The target is a DUF4160 domain-containing protein from Bacillales.

Target sequence, possibly a single domain of the protein: MPKISEFGGISIYLYYNDHDPPHFHVIYSELRTRIEIMTGEYLREDKPLPRTKEKDVIMWLDIHKGDMIKAWYECRCKEAPRKIPPLY

Starting nanobody, numbered sequentially along the chain: QVQLVESGGGLVQAGGSLRLSCAASGYTSNTIYNGWFRQAPGKEREGVAAMSLDGSSTLYADSVKGRFTISRDKGKNTVYLQMDSLKPEDTATYYCAARERTERYGFSIQWGQGTQVTVSS

Predicted complex (target, then binder):
Amino acid sequence: MPKISEFGGISIYLYYNDHDPPHFHVIYSELRTRIEIMTGEYLREDKPLPRTKEKDVIMWLDIHKGDMIKAWYECRCKEAPRKIPPLY
Amino acid sequence: QVQLVESGGGLVQAGGSLRLSCAASGYTSNTIYNGWFRQAPGKEREGVAAMSLDGSSTLYADSVKGRFTISRDKGKNTVYLQMDSLKPEDTATYYCAARERTERYGFSIQWGQGTQVTVSS
Repeated sequence: MPKISEFGGISIYLYYNDHDPPHFHVIYSELRTRIEIMTGEYLREDKPLPRTKEKDVIMWLDIHKGDMIKAWYECRCKEAPRKIPPLY
Repeated sequence: QVQLVESGGGLVQAGGSLRLSCAASGYTSNTIYNGWFRQAPGKEREGVAAMSLDGSSTLYADSVKGRFTISRDKGKNTVYLQMDSLKPEDTATYYCAARERTERYGFSIQWGQGTQVTVSS
């Protein structure tokens, strides 16, 4: 499970063998949640991040969405995904 | 519902500058950030710059970092994108955007109609 970015105590991960739709994993403290790349929506029944961290992740995602999608497909091809610059 | 109107696009020579404006109205407590996106012909729309509604956070795409500056006029609900050291690859339709929370922890994005920026070599 490669870590593709990290900021503000948030860790962003992709899985090599994950299923559609394209999504990423967010770890913040004990919270683990999943967000769909194209929409920024949490996957079904996943717990939301705290409001401040959610804002950070969504801003970061929207600026880096193209690279996030490319990293998803790099994982589907069993290649090391690109790293993505942190929010700060 | 947020409404967004862009202006300030045009034709400029490489190395030049432009300042885009986005007149915004209808912000709510659900509005997360204002941003600028761009779309060149045959390419997907991409994020360029974003600023949180309170102005505490800004973020830029690597391709524009150090050349573009997002800012806002607190009193007029206007968001700006100052574009310096323009390159032909910056040629695109530029869209002002607002990201808003919806119910059930979902989000929507509101788009302006776009303003064309053309950078000639």

All structures and binding effects described here are computed, and however plausible, none has been measured.

Trial 1 mutates serine 57 to tryptophan in the nanobody's CDR2, where the serine only grazes the target's Met59. Computed binding goes down, and the starting design remains the baseline. The tryptophan rests against target Tyr88, while binder Asn30 gains a hydrogen bond to target Arg51 and binder Tyr33 picks up target Ile58. These added contacts do not explain the decline.

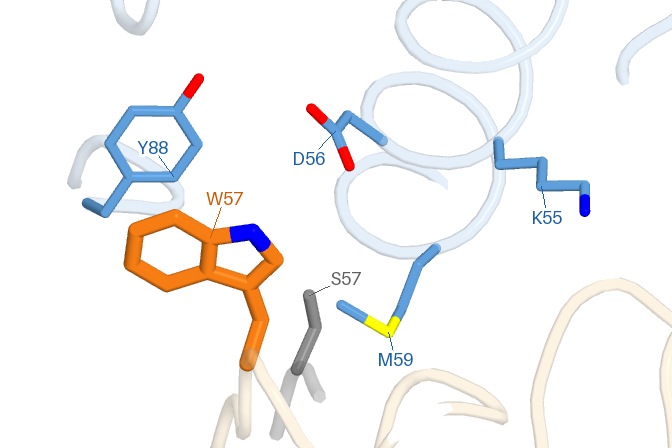
Serine 57 to tryptophan near target Lys55, Asp56, Met59 and Tyr88, with the old side chain gray, the new one orange and target residues blue. Only one of the repeated predictions is pictured each time, with dashes for its possible hydrogen bonds; the discussion ignores those that don't recur across predictions.

Trial 2 changes arginine 99 to histidine in CDR3. The arginine forms a salt bridge with the target's Asp62, hydrogen-bonds to the backbone of Thr39 and lies against Ile58. The mutation is predicted to diminish binding sharply, and no reliable bound arrangement emerges. A short, rigid, mostly neutral ring may be poorly placed to serve these polar partners.

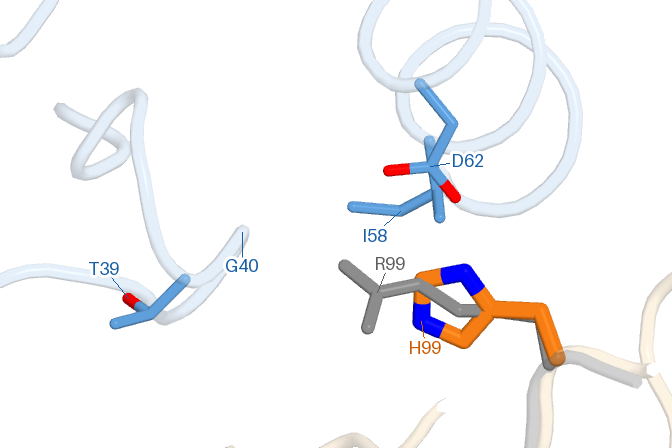
Arginine 99 to histidine, with target Thr39, Gly40, Ile58 and Asp62.

Trial 3 pairs arginine 99 to isoleucine with glycine 106 to glutamate, both in CDR3. The arginine links the target's Thr39 and Asp62, and the glycine brushes its Glu41. The result is a far poorer predicted binder whose position on the target is uncertain. Isoleucine cannot hydrogen-bond to Asp62, and glutamate could be repelled by Glu41, so either or both may be responsible.

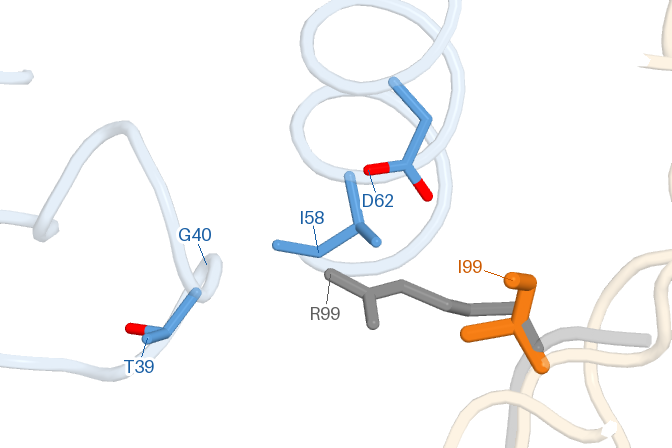
Arginine 99 to isoleucine, laid onto the earlier design's pose, with target Thr39, Gly40, Ile58 and Asp62.

Trial 4 combines serine 57 to lysine, at the fringe of the target's Met59, with arginine 99 to phenylalanine, at the salt bridge to its Asp62. The pair is expected to hurt binding badly. Again the complex cannot be modelled with confidence. A nonpolar ring facing a carboxylate is a reasonable suspect, though the lysine's share is unknown.

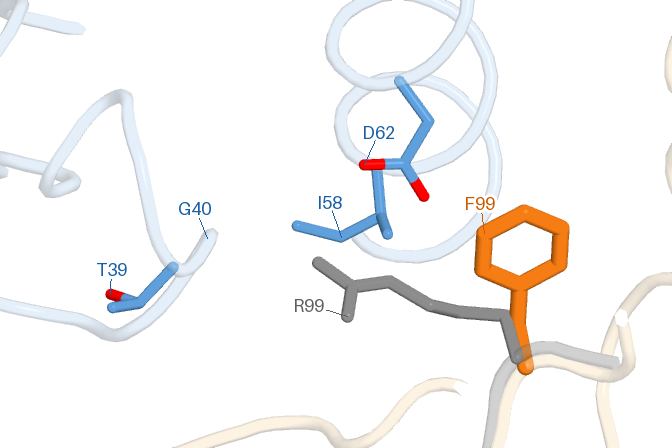
Arginine 99 to phenylalanine, overlaid on the earlier design's pose, beside target Thr39, Gly40, Ile58 and Asp62.

Trial 5 turns isoleucine 32 to leucine in CDR1, where the isoleucine sits against Lys55 on a target helix. Computed binding goes up, and this design becomes the baseline. Leucine keeps that contact and also reaches the target's Ile58. The two side chains are isomers, so the gain probably comes from shape: branching one carbon farther from the backbone seems to fit the helix surface better.

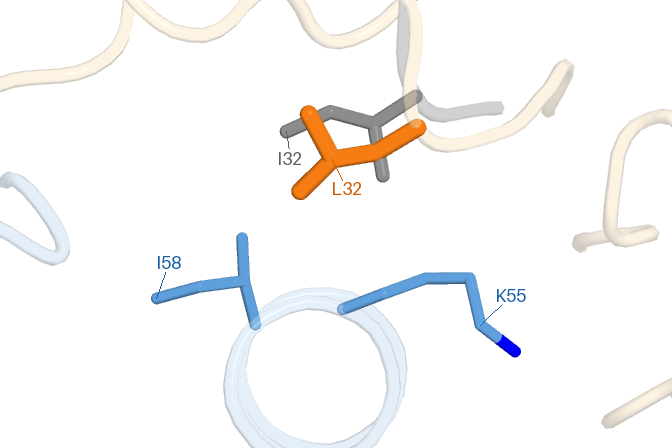
Isoleucine 32 to leucine, with target Lys55 and Ile58.

Trial 6 makes two CDR1 mutations, asparagine 30 to glutamate and leucine 32 to tyrosine. The asparagine is in light contact with the target's Arg51, and the leucine covers its Lys55 and Ile58. Predicted binding is essentially unchanged, so the baseline stays. The glutamate forms a salt bridge with Arg51, while the tyrosine keeps Lys55 and both leans on and hydrogen-bonds to target Glu54, but loses Ile58. The polar gains may simply offset the lost hydrophobic contact.

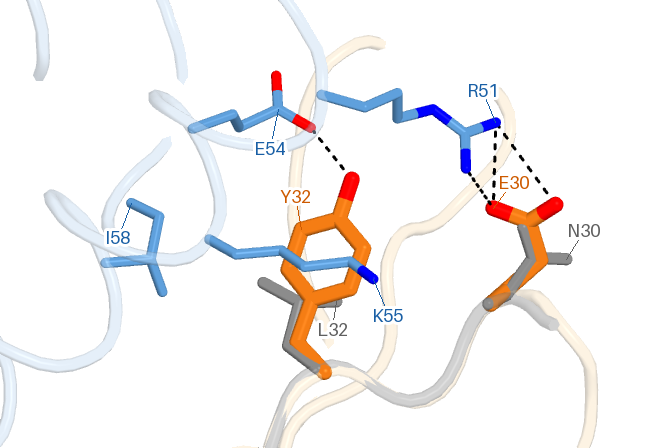
Asparagine 30 to glutamate and leucine 32 to tyrosine, with target Arg51, Glu54, Lys55 and Ile58.

Trial 7 introduces threonine 58 to phenylalanine in CDR2 and tyrosine 105 to glutamate in CDR3. The threonine has no consistent partner, whereas the tyrosine nestles against the target's Tyr42 and Pro48. Computed binding holds about level, and neither mutation is kept. The phenylalanine skims target Met59 and Leu87, and the glutamate makes only glancing contact with target Glu41, Tyr42 and Pro48. Either the tyrosine ring contributes little or the phenylalanine compensates for it.

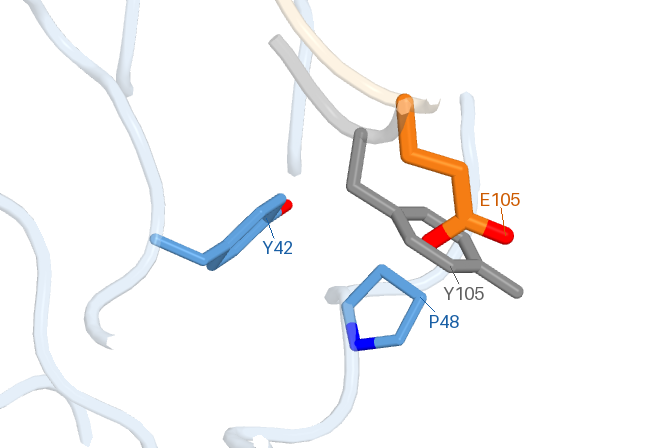
Tyrosine 105 to glutamate, with target Tyr42 and Pro48.

Trial 8 mutates arginine 99 to asparagine, replacing the side chain that touches the target's Thr39, Ile58 and Asp62. The variant is expected to bind about as well as the baseline, which retains its arginine. Asparagine hydrogen-bonds to Asp62 but gives up the other two partners, and binder Phe107 loses contact with target Tyr42. A positive charge thus appears dispensable here, provided a well-placed donor still meets Asp62.

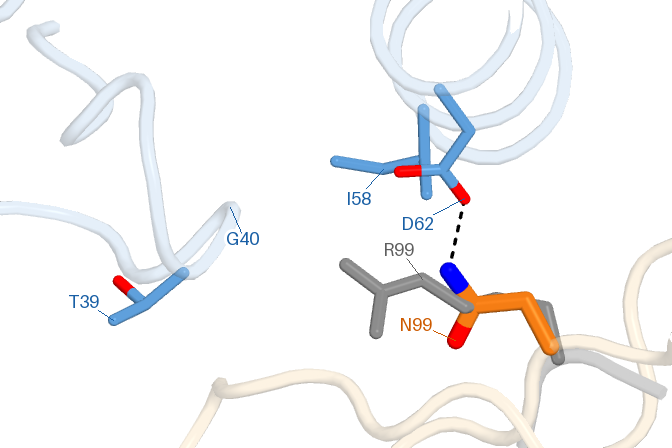
Arginine 99 to asparagine among target Thr39, Gly40, Ile58 and Asp62.

Trial 9 tests arginine 99 to glutamine at the same junction of target Thr39, Ile58 and Asp62. This design is expected to be a much weaker binder, and it has no dependable docked position. Glutamine carries the same amide as asparagine on a chain one carbon longer, so hydrogen-bonding ability alone is apparently not enough. Exact placement may matter, but there are no trustworthy contacts to confirm it.

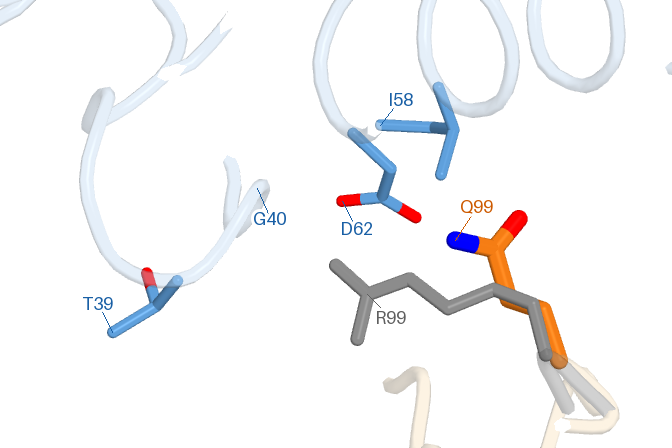
Arginine 99 to glutamine, superimposed on the earlier design's pose, with target Thr39, Gly40, Ile58 and Asp62.

Trial 10 changes tyrosine 33 to isoleucine in CDR1 and phenylalanine 107 to threonine in CDR3. The tyrosine lies over the target's Ile58, Met59 and Asp62 and hydrogen-bonds to the last, while the phenylalanine spans its Gly40, Tyr42, Glu54 and Ile58. Computed binding goes down steeply. Isoleucine touches target Lys55, Ile58 and Met59 but loses Asp62, and threonine retains only Glu54. Binder Leu32 also comes away from Lys55 and Ile58, and binder Leu59 from target Trp60. Shrinking two central side chains together probably loosens the whole interface.

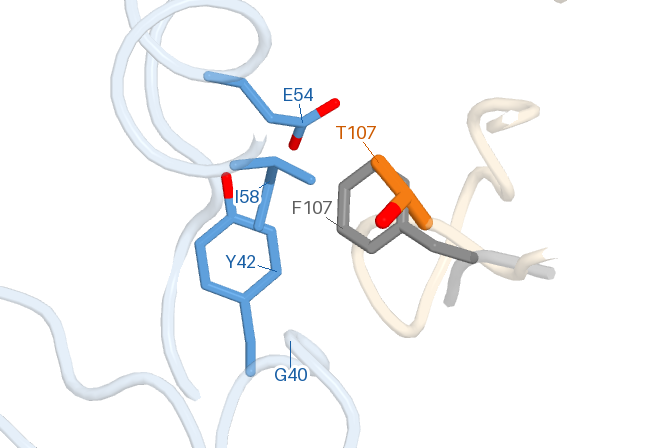
Phenylalanine 107 to threonine, with target Gly40, Tyr42, Glu54 and Ile58.

Trial 11 mutates phenylalanine 107 to methionine, where the ring bridges the target's loop residues Gly40 and Tyr42 and its helix residues Glu54 and Ile58. The mutation is predicted to boost binding and joins Leu32 in the baseline. Methionine keeps Gly40, Glu54 and Ile58 and trades Tyr42 for Glu41. A long, flexible, nonpolar chain likely follows the space between loop and helix better than a rigid ring.

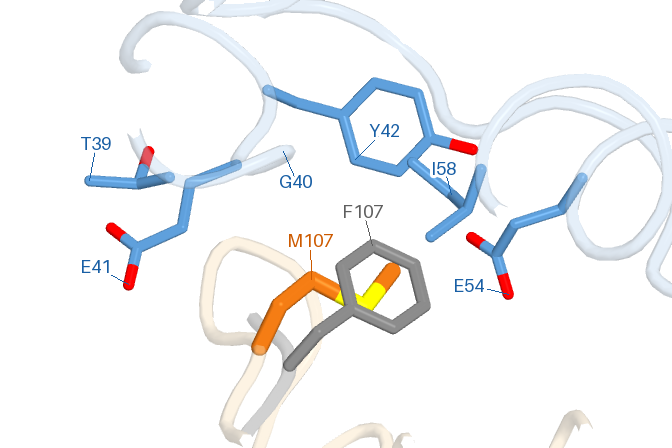
Phenylalanine 107 to methionine, with target Thr39, Gly40, Glu41, Tyr42, Glu54 and Ile58.

Trial 12 takes methionine 107 to valine, starting from contacts with the target's Gly40, Glu41, Glu54 and Ile58. The variant is a much poorer predicted binder. Valine reaches only Ile58, which binder Leu32 no longer touches. Hydrophobicity seems insufficient without length, since valine, like the similarly shaped threonine, fails to reach the target loop.

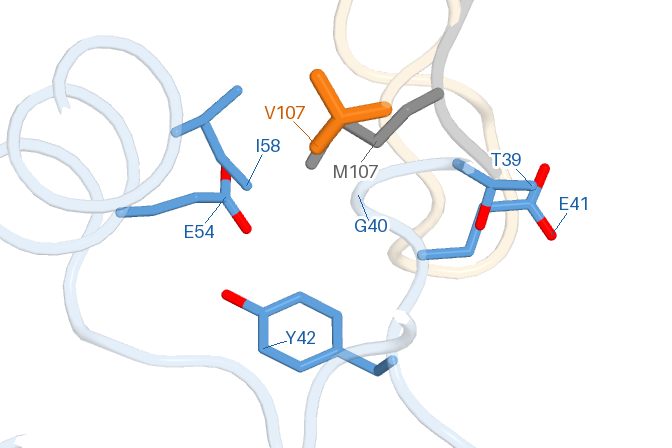
Methionine 107 to valine beside target Thr39, Gly40, Glu41, Tyr42, Glu54 and Ile58.

Trial 13 combines tyrosine 33 to tryptophan with glycine 106 to aspartate. The tyrosine contacts the target's Ile58, Met59 and Asp62, and the glycine sits at the edge of its Glu41. Together they are predicted to diminish binding greatly. Tryptophan preserves Met59 and the hydrogen bond to Asp62 but loses Ile58, and binder Leu59 slips off target Met59. The aspartate puts a negative charge near Glu41, so repulsion may compound the poorer packing.

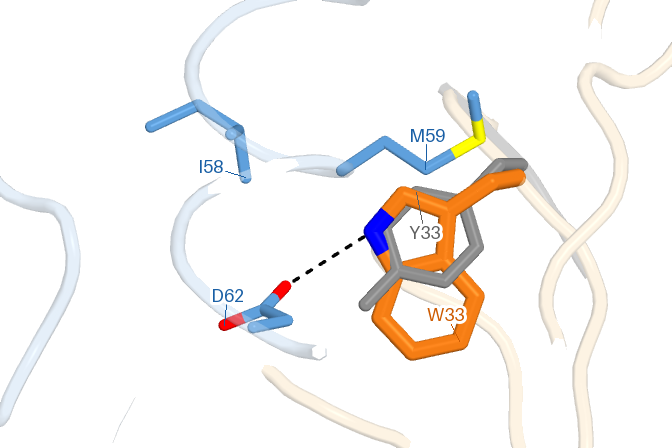
Tyrosine 33 to tryptophan, with target Ile58, Met59 and Asp62.

Trial 14 again uses tyrosine 33 to tryptophan, over the target's Ile58, Met59 and Asp62, now with tyrosine 105 to histidine, where the ring currently meets target Tyr42 and Glu45. The design is expected to be a weaker binder. Tryptophan once more holds Met59 and Asp62 without Ile58, while histidine settles against target Tyr42 and Pro48. The repeated loss of Ile58 casts suspicion on the tryptophan, though it is never tested alone. The milder decline here suggests that Asp106 adds a cost of its own in the previous trial.

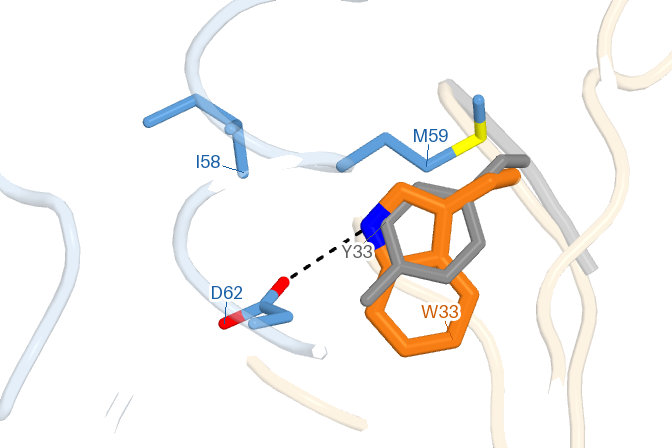
The tyrosine 33 to tryptophan mutation of this pair, beside target Ile58, Met59 and Asp62.

Trial 15 mutates glutamate 103 to serine and isoleucine 109 to methionine, two CDR3 positions with no persistent target contact. The pair is expected to help binding, and both enter the baseline. The serine still has no steady partner, and the methionine only brushes target Asp62. Elsewhere, binder Tyr105 gains a backbone-to-backbone hydrogen bond with target Tyr42, and the backbone of binder Met107 bonds to target Glu41. The benefit may be indirect, with CDR3 seated better along the target loop, and it cannot be assigned to either mutation.

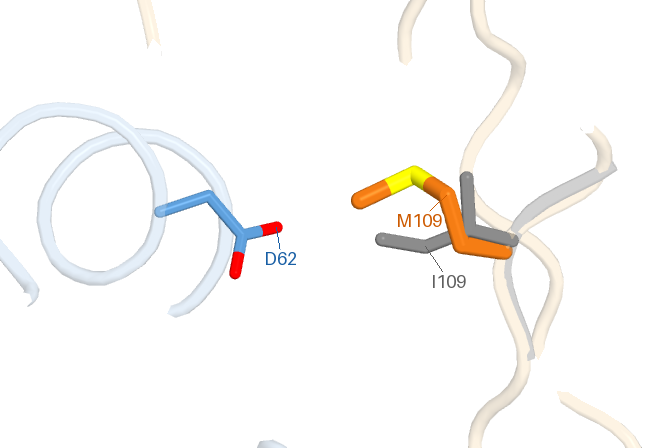
Isoleucine 109 to methionine, with target Asp62.

Trial 16 changes arginine 101 to tyrosine and arginine 104 to tyrosine in CDR3. Arg101 forms a salt bridge with the target's Glu54, despite lying near its positively charged Arg51, and Arg104 rests on target Pro48. Computed binding goes down by a wide margin. Tyr101 still touches Glu54, with a hydrogen bond in place of the salt bridge, and Tyr104 finds no lasting partner. Binder Tyr105 loses both its packing and its backbone bond with target Tyr42, and binder Asn30 loses its bond to Arg51. The pair probably unseats CDR3 as well as removing a favorable charge interaction.

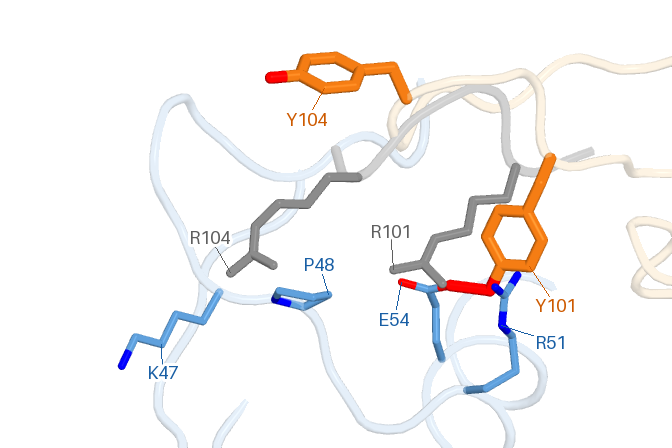
Arginines 101 and 104 to tyrosine, with target Lys47, Pro48, Arg51 and Glu54.

Trial 17 pairs tyrosine 33 to threonine with leucine 59 to tyrosine in CDR2. The old tyrosine covers the target's Ile58, Met59 and Asp62, and the leucine fits against its Trp60, Ile63 and Leu87. This is a poorer predicted binder, and the baseline stands. Tyr59 keeps the leucine's partners, adds target Met59, His64 and Pro86, and hydrogen-bonds to His64 and the Pro86 backbone. Binder Tyr105 also gains target Pro48. Threonine, however, holds only Met59, and binder Ala50 loses target Ile63. The central losses likely outweigh the peripheral gains, leaving the value of Tyr59 alone unresolved.

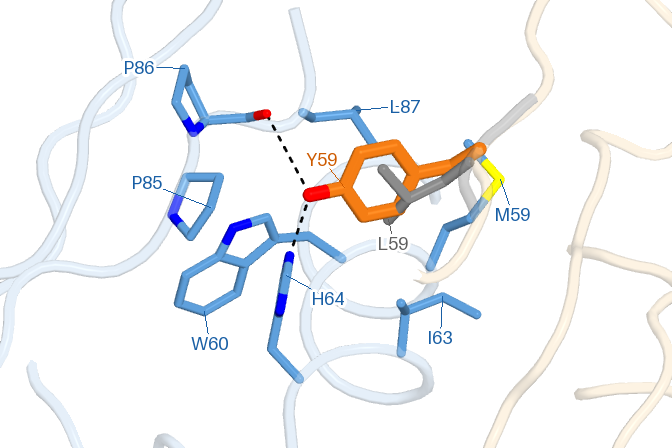
Leucine 59 to tyrosine, with target Met59, Trp60, Ile63, His64, Pro85, Pro86 and Leu87.

The best design is that of trial 15, carrying isoleucine 32 to leucine, glutamate 103 to serine, phenylalanine 107 to methionine and isoleucine 109 to methionine. It is expected to be a far stronger binder than the starting nanobody, and its interface is modelled with confidence.

Final sequence: QVQLVESGGGLVQAGGSLRLSCAASGYTSNTLYNGWFRQAPGKEREGVAAMSLDGSSTLYADSVKGRFTISRDKGKNTVYLQMDSLKPEDTATYYCAARERTSRYGMSMQWGQGTQVTVSS

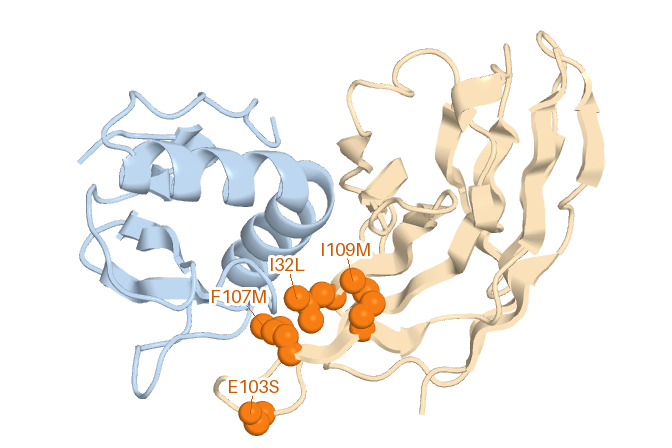
The whole final complex, with the target pale blue, the binder pale orange and side chains that differ from the start as orange spheres.

The predictions favor a binder that covers the target's helical face from Arg51 to Ile63 while running CDR3 along the loop from Thr39 to Tyr42. Target Ile58 is the hub, shared by binder Leu32, Tyr33, Arg99 and Met107. Position 32 does better with leucine than isoleucine, and position 107 with a long nonpolar side chain, methionine ahead of phenylalanine. Binder Ala50 and Leu59 extend this hydrophobic cover across target Met59, Trp60, Ile63 and Leu87.

The favored polar contacts center on two target acids. Asp62 takes a hydrogen bond from binder Tyr33, whose every replacement comes in a design with lower predicted binding, always alongside another mutation. It also pairs with binder position 99, where arginine and asparagine are the only tested residues that keep a confident complex. Glu54 pairs with binder Arg101, which is worth keeping together with Arg104 and the CDR3 backbone bonds to target Glu41 and Tyr42.

The predictions argue against short branched residues at binder position 107, against histidine or glutamine at 99 and, less cleanly, against nonpolar residues at 99 or acids at 106 beside target Glu41. Extra contacts at the rim, as with tryptophan at binder position 57, are no assurance of better computed binding.